# Mutating an antibody Fv against an MmcQ/YjbR family protein

A tryptophan, the bulkiest of the amino acids, lay in one of the loops of the target, an MmcQ/YjbR family DNA-binding protein from Thomasclavelia. The binder was an antibody Fv with a heavy chain (HC) and a light chain (LC), each numbered sequentially.

Target: MQQCIDGNPYRTRILDYVAERYQSYPQFPWKSAPEHGTLKTAKGKWYGVIMHIPYRSLGIDVDGMTDVCNLKNRPEFIQELIDYKCFYPAYHMNKTYWFTILLDQKLSWKQLQELIDESYRLVSAGK

Starting Fv: VH: EVQLVESGAEVKKPGSSVKVSCMASGGTFSIDTFSWVRQAPGQGLEWMGGIIIDFGKTNYAQKFQGRVTITADASTSTVYMELSSLRSEDTAVYYCARVDLEMTESGFTFTMDVWGQGTTVTVSS VL: QSALTQPASLSGSPGQSITISCSGSSSDIERLNSVSWYQQHPGKAPKLIIYDVSKRPSGVSDRLSGSKSGTTASLTISGLQAEDEADYYCSSSISDNVHVFGGGTKLTVL

Backbone model:
């Protein structure tokens, strides 16, 4: 069940952004996880996964659920990006090429857009 | 890296129960998935059941439904398998395995990528 | 019988290639997105050698390859060596963390 979104609706902003920029709409392939949406390029390759998961799934000792997004990047960039505050090792994806963004944090929208665009670019180039 | 250490060998009488433990280290227990697999002497591998801790879900092979219970204790990073109403044919090596749950473009994959050393359970009268 | 059928035993000579089959019903294999293969030497725990049909974990020789066609998955070992002598099991995930194993294949290197 999705948490109340009366705080920071980055989930909605991300979905609006990729719809406008890439004509990319989430698909929800998992009945057991209906809030987990895959974001695909025109060729059908994943460049993002937006999800609603327990904080404890990221190792955060807090009750409740949070929105997160998995994105792709180069391994060396990911290694420097992980801070266990906004950026975590990838949730249920390859941790070398994917990372998780905690969307309840005060992250720059511009930085988030740049990360989304880079993921889309890498996946489109076949990386 | 994830490592699994199982409890020691057990000798049990028919009709009793056994509870085997599997302590995990080197990973994030709250998002791990585990399976129990047994192997009778000279026989193949037989899946018994498993637990997806992140989803709070257990599944059991139909053959063991009603006799097997799989539980987890996050405070000790330990998974347990309890088999009741033991019979001589339950004599086997019992393995725990960490199951890598990965979201891929082909869907969810469940791969037993790390195995415990095995626990020998002997049921004799 | 097991839902996945493997030959009980196979043999090959050093340097040759051998293929171990793993057959299921059309609905079981067709619906399952991943097939795994495990190698087990005597007295040891099983070891994952192939996952998701054809992917190799780090540290597994590229002499081992996996494939799937229709309702049959295959493990091929090329350049057969003495250390390849072991039992081999195929496995398929048939729902969320529900698994089935083949009956196993004893591979002998002569």
């Amino acid at each position: 069940m999705q948490q109340c979104i009366d705080g920071n609706p980055y989930r909605t902003r991300i979905l609006d952004y990729v719809a406008e920029r890439y004509q990319s709409y989430p698909q929800f392939p998992w009945k057991s996880a209906p809030e987990h949406g895959t974001l695909k390029t025109a060729k059908g390759k994943w460049y993002g996964v937006i999800m609603h998961i327990p904080y404890r799934s990221l190792g955060i000792d807090v009750d409740g659920m949070t929105d997160v997004c998995n994105l792709k990047n180069r391994p060396e960039f990911i290694q420097e990006l992980i801070d266990y505050k906004c950026f975590y090792p990838a949730y249920h994806m390859n941790k070398t090429y994917w990372f998780t963004i905690l969307l309840d944090q005060k992250l720059s929208w511009k930085q988030l857009q740049e990360l989304i665009d880079e993921s889309y670019r890498l996946v489109s180039a076949g990386k | 890296e994830v490592q699994l250490v199982e409890s020691g060998a057990e000798v049990k009488k028919p009709g009793s129960s056994v509870k085997v433990s599997c302590m995990a280290s080197g990973g994030t227990f709250s998002i791990d998935t585990f399976s129990w697999v047994r192997q009778a002497p000279g026989q193949g591998l037989e899946w018994m059941g498993g637990i997806i801790i992140d989803f709070g879900k257990t599944n059991y092979a139909q053959k063991f439904q009603g006799r097997v219970t799989i539980t987890a204790d996050a405070s000790t990073s330990t998974v347990y398998m309890e088999l009741s109403s033991l019979r001589s044919e339950d004599t086997a090596v019992y393995y725990c395995a960490r199951v890598d749950l990965e979201m891929t473009e082909s869907g969810f994959t469940f791969t037993m990528d790390v195995w415990g050393q095995g626990t020998t359970v002997t049921v004799s009268s | 019988q097991s839902a996945l059928t493997q030959p009980a035993s196979l043999s090959g000579s050093p340097g040759q290639s051998i293929t171990i089959s793993c057959s299921g019903s059309s609905s079981d294999i067709e619906r399952l997105n991943s097939v795994s293969w495990y190698q087990q030497h005597p007295g040891k725990a099983p070891k994952l050698i192939i996952y998701d049909v054809s992917k190799r974990p780090s540290g597994v020789s590229d002499r081992l390859s996996g494939s799937k066609s229709g309702t049959t998955a295959s493990l091929t070992i090329s350049g057969l060596q003495a250390e390849d002598e072991a039992d081999y099991y195929c496995s398929s995930s048939i729902s969320d963390n529900v698994h089935v194993f083949g009956g196993g294949t004893k591979l002998t290197v002569l």

All structures and mutational effects were inferred from computed models of the complex, not from measurements. Each variant was built on, and compared with, the best design so far, called the current lead. The first was the starting Fv, which the modelling could not place reliably on the target.

## LC D96F

This mutation exchanged an acidic CDR-L3 residue, whose contacts were unknown, for an aromatic one. The predicted effect was negative. The variant also lacked a dependable pose, so no structural reason could be given, and the aspartate stayed.

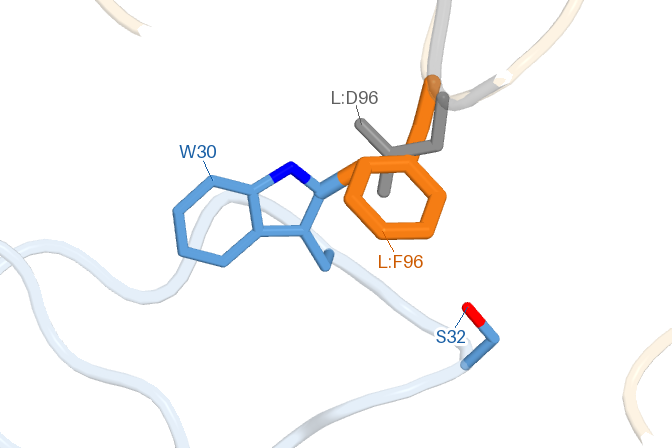
LC D96F is shown near target W30 and S32, with the old side chain gray, the new one orange and target residues blue. Each close-up shows one of several predicted models, with close polar atoms joined by dashes; the text follows the consensus of the predictions, so the two can differ.

## HC D54T

In CDR-H2, another aspartate without assignable contacts became threonine, which is polar but uncharged. This variant was predicted to bind worse and was dropped. Its placement remained uncertain, leaving the loss unexplained.

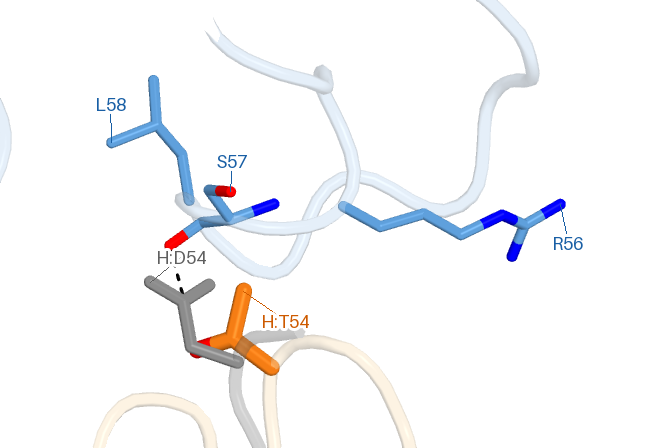
HC D54T is shown with target R56, S57 and L58.

## HC S30M

A small CDR-H1 serine, likewise without known partners, was replaced by methionine. Predicted binding was improved, and the variant became the current lead. The Fv now had a credible pose, with HC M30 resting against R56 in a target helix. Arginine has a hydrocarbon stem beneath its charged tip, and the long, flexible methionine probably reached a surface that serine could not.

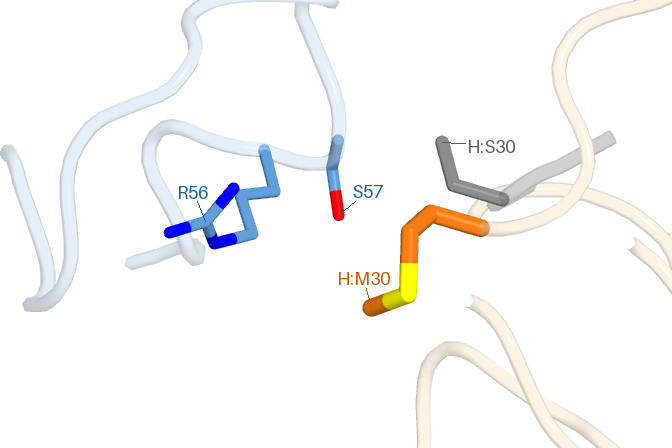
HC S30M is shown beside target R56 and S57.

## HC M30S/E102N/F108Y

This variant restored the serine in place of the methionine that met target R56, and altered CDR-H3 twice. HC E102 had grazed target H92 and N94, while HC F108 had lain against target W30 and A33.

The combination was predicted to be highly damaging, and it was discarded. The pose became unreliable again. Losing the methionine plausibly contributed, given the previous result, but the removed charge and the added hydroxyl could not be judged separately.

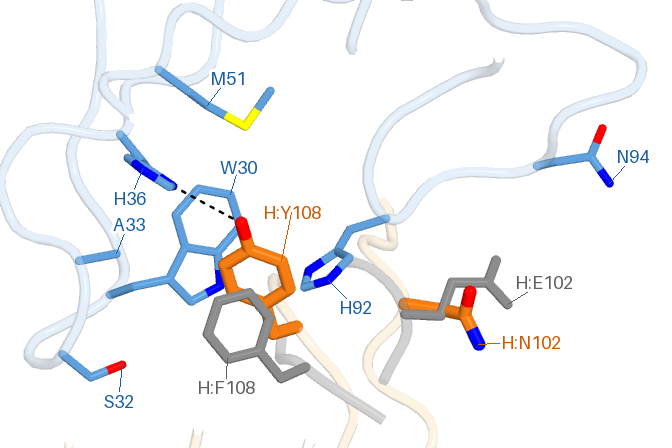
HC F108Y and E102N are shown with target W30, S32, A33, H92 and N94.

## HC T28S/E102D with LC D96N

All three substitutions were conservative. HC T28 had brushed target R56, HC E102 had made its light contacts with target H92 and N94, and LC D96 had formed a hydrogen bond with target S32.

Predicted binding was reduced, so the current lead stood. No trustworthy pose emerged. Asparagine may have been a weaker hydrogen-bond acceptor for the serine than aspartate, although either shortened HC side chain could also have been responsible.

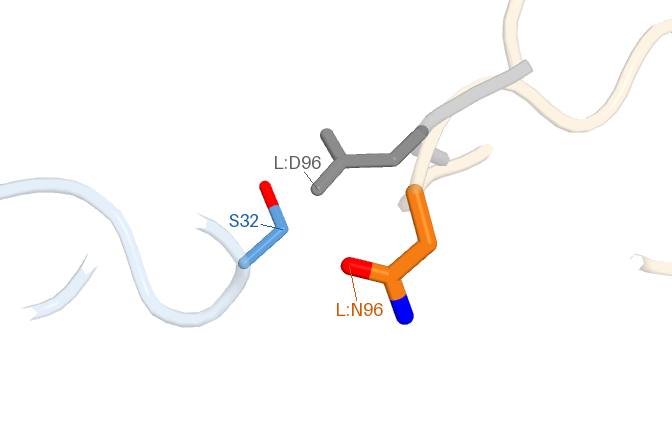
LC D96N is shown next to target S32.

## HC L101I/M103K/G107L

Within CDR-H3, HC L101 had leaned on target H92 and hydrogen-bonded to it through its own backbone. HC M103 had nestled among target W30, W46, M51, Y91, H92 and M93, with a backbone-to-backbone hydrogen bond to H92. HC G107 had only skimmed target W30.

The variant was predicted to bind much worse and was rejected. It could no longer be positioned with confidence. A likely cause was the charged lysine, since burying a charge among aromatic rings and methionines costs favorable interactions with water. The other two mutations may have added to the loss.

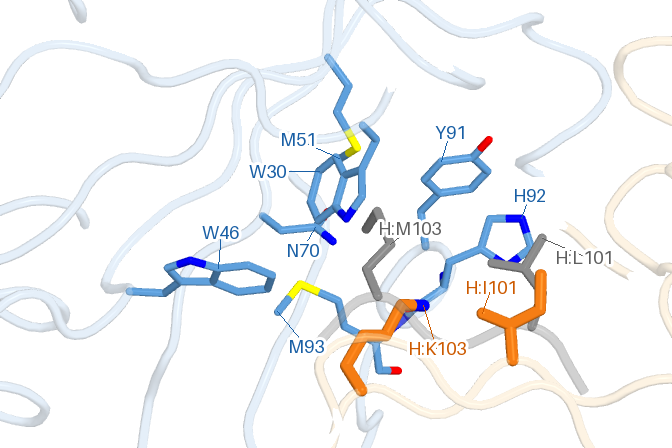
HC M103K and L101I are shown among target W30, W46, M51, Y91, H92 and M93.

## HC M103I/T104V/E105V

Three consecutive residues received nonpolar, beta-branched side chains. HC M103 had filled the pocket just described, and HC T104 had lightly touched target W30 and W46. HC E105 had lain along target K45 and W46, hydrogen-bonding to the backbone of W46.

The predicted effect was strongly negative, and none of these mutations was kept. The pose was again undefined. Valine could not supply the glutamate's hydrogen bond, and isoleucine may have fitted poorly where an unbranched methionine had reached in. Branching at three successive positions might also have distorted the loop.

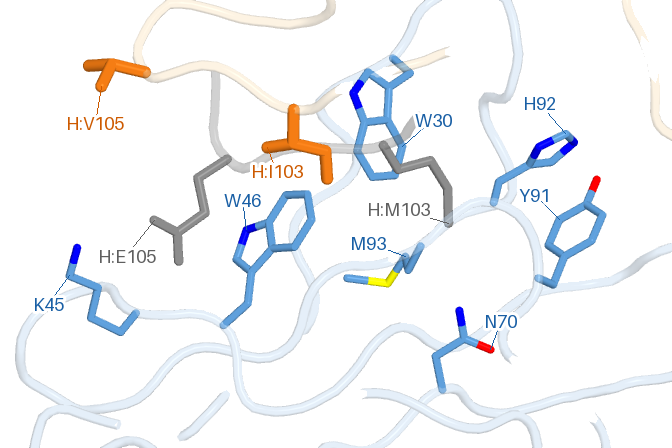
HC M103I and E105V are shown with target W30, K45, W46, Y91, H92 and M93.

## HC F55W

This CDR-H2 phenylalanine had made only glancing contact with target Y91. Its enlargement to tryptophan was predicted to be tolerated, with no clear gain, and the phenylalanine was retained. The new ring met target S32, but neighboring HC D54 stopped packing against target Y91. One contact may simply have been traded for another.

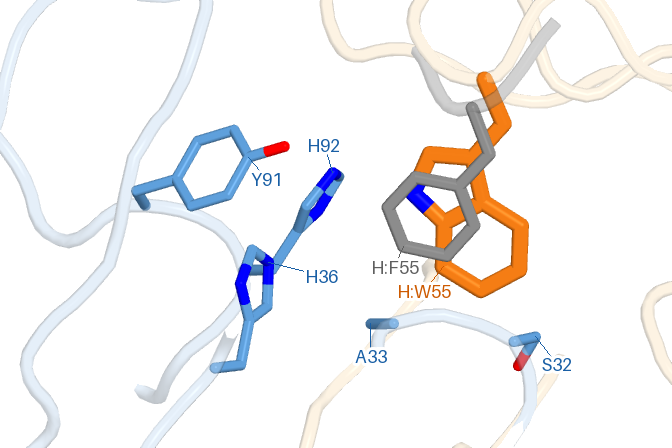
HC F55W is shown near target S32, A33 and Y91.

## HC F108L

The CDR-H3 phenylalanine that had contacted target W30 and A33 was now changed on its own, to leucine. This mutation was predicted to be advantageous and entered the current lead. Leucine kept the contact with W30 but gave up A33, so the contacts alone did not explain the gain. A smaller nonpolar side chain may have settled more easily beside the tryptophan.

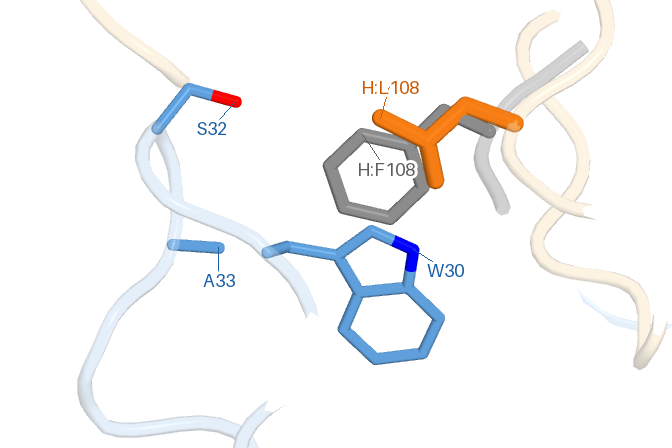
HC F108L is shown with target W30, S32 and A33.

## HC G107N

The adjacent glycine, at the fringe of target W30, became asparagine. The predicted effect was positive, and the mutation was carried forward. The backbones of both HC N107 and the unmutated HC T104 now formed hydrogen bonds with W30. Because these bonds used the main chain, asparagine probably acted by favoring a suitable loop shape, which the more flexible glycine held less well.

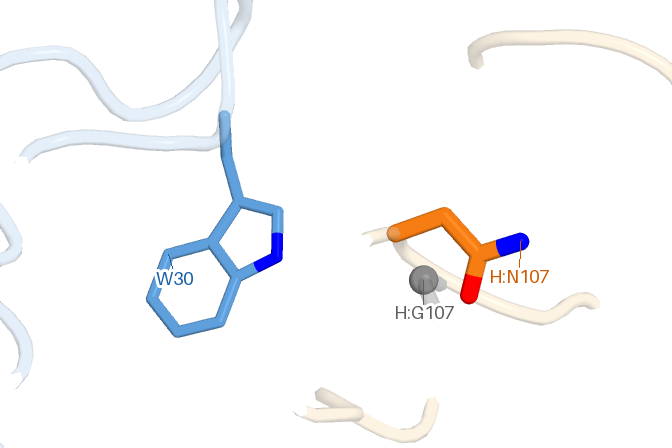
HC G107N is shown beside target W30.

## HC D54M

In the current lead, HC D54 hydrogen-bonded to target S57, Y91 and H92 and also rested against Y91. With methionine in its place, predicted binding was sharply reduced, and the aspartate was kept.

The variant had no reliable pose. Methionine could not reproduce the polar network joining a target helix to a target loop. Threonine had also been unfavorable here, in the starting Fv, suggesting that the site preferred a carboxylate even to another small polar group.

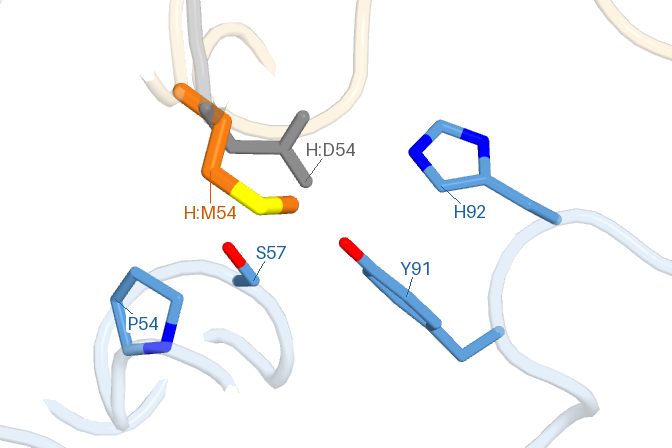
HC D54M is shown with target S57, Y91 and H92.

## HC M30W/I31N/S106A

By this stage HC M30 contacted target P54, R56 and S57, and HC I31 lay against target S57 and Y91. HC S106 grazed target P29 and W30.

This variant was predicted to bind worse and was set aside. HC W30 retained only target R56, while HC N31 hydrogen-bonded to the backbone of target S57 and contacted H92. HC A106 had no persistent partner, and the bonds from HC T104 and N107 to target W30 disappeared. The new hydrogen bond apparently could not offset these losses, though no single mutation could be blamed.

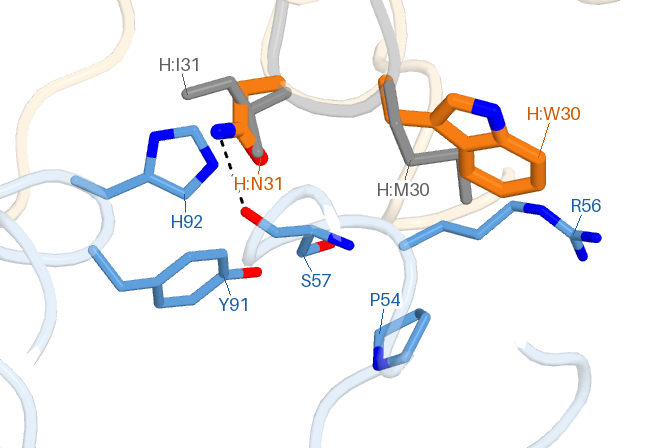
HC I31N and M30W are shown with target P54, R56, S57, Y91 and H92.

## HC T28I/D100L with LC S93Q

HC T28, in CDR-H1, had lightly contacted target R56 and G59. Neither HC D100 in CDR-H3 nor LC S93 in CDR-L3 had touched the target consistently.

Together the mutations improved predicted binding, and all three joined the current lead. HC I28 lay against target S57, L58 and G59, whereas HC L100 and LC Q93 still made no steady contact. Better nonpolar packing along the helix was a plausible explanation, but indirect effects of the other two mutations could not be excluded.

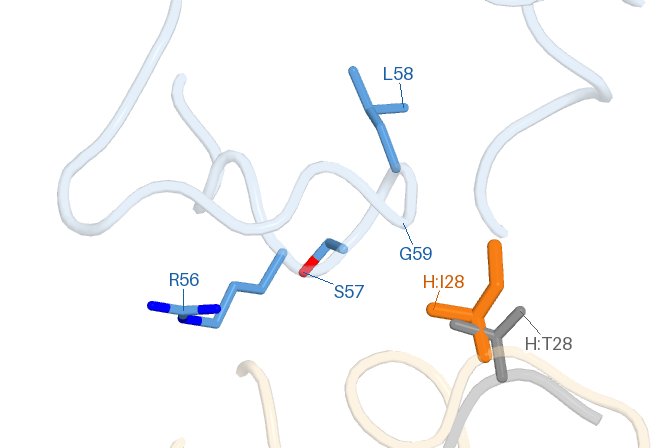
HC T28I is shown alongside target R56, S57, L58 and G59.

## LC H99F

This CDR-L3 histidine had no lasting contact with the target. Replacing it with phenylalanine left predicted binding essentially unchanged, and the mutation was not adopted. The new ring also stayed clear of the target, which probably explained the lack of effect.

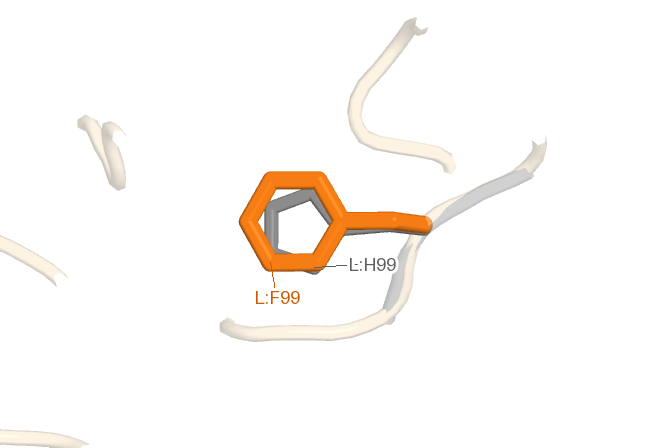
LC H99F is shown with no target residue close enough to be drawn.

## The resulting Fv

The best design carried HC T28I/S30M/D100L/G107N/F108L and LC S93Q. It was predicted to bind far better than the starting Fv, and its interface was modelled with confidence.

Final Fv: VH: EVQLVESGAEVKKPGSSVKVSCMASGGIFMIDTFSWVRQAPGQGLEWMGGIIIDFGKTNYAQKFQGRVTITADASTSTVYMELSSLRSEDTAVYYCARVLLEMTESNLTFTMDVWGQGTTVTVSS VL: QSALTQPASLSGSPGQSITISCSGSSSDIERLNSVSWYQQHPGKAPKLIIYDVSKRPSGVSDRLSGSKSGTTASLTISGLQAEDEADYYCSSQISDNVHVFGGGTKLTVL

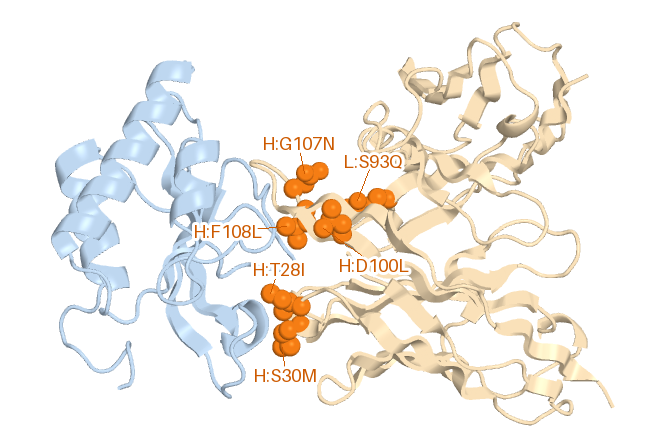
The whole final complex is shown with the target pale blue, the binder pale orange and side chains that differ from the start as orange spheres.

## What the predictions favored

CDR-H3 carried the center of the modelled interface. HC M103 reached among target W30, M51, Y91, H92 and M93, and its backbone joined that of HC L101 in bonding to H92. Beside target W30, the predictions favored leucine at HC 108 and asparagine at HC 107, with main-chain hydrogen bonds from HC T104 and N107. HC E105 supplied a bond to the backbone of target W46.

Around the helix bearing target R56 and S57, the preferred designs presented nonpolar CDR-H1 side chains: HC I28, M30 and I31. Of these, only the methionine was tested alone. Polar partners called for a different chemistry, with aspartate favored at HC 54 for target S57, Y91 and H92, and at LC 96, which bonded to target S32.

The predictions argued most directly against replacing those aspartates. Lysine or isoleucine at HC 103 and valine at HC 105 also looked risky, although each appeared only in combinations. A larger ring at HC 55 or a more hydrophobic one at LC 99 offered no predicted benefit.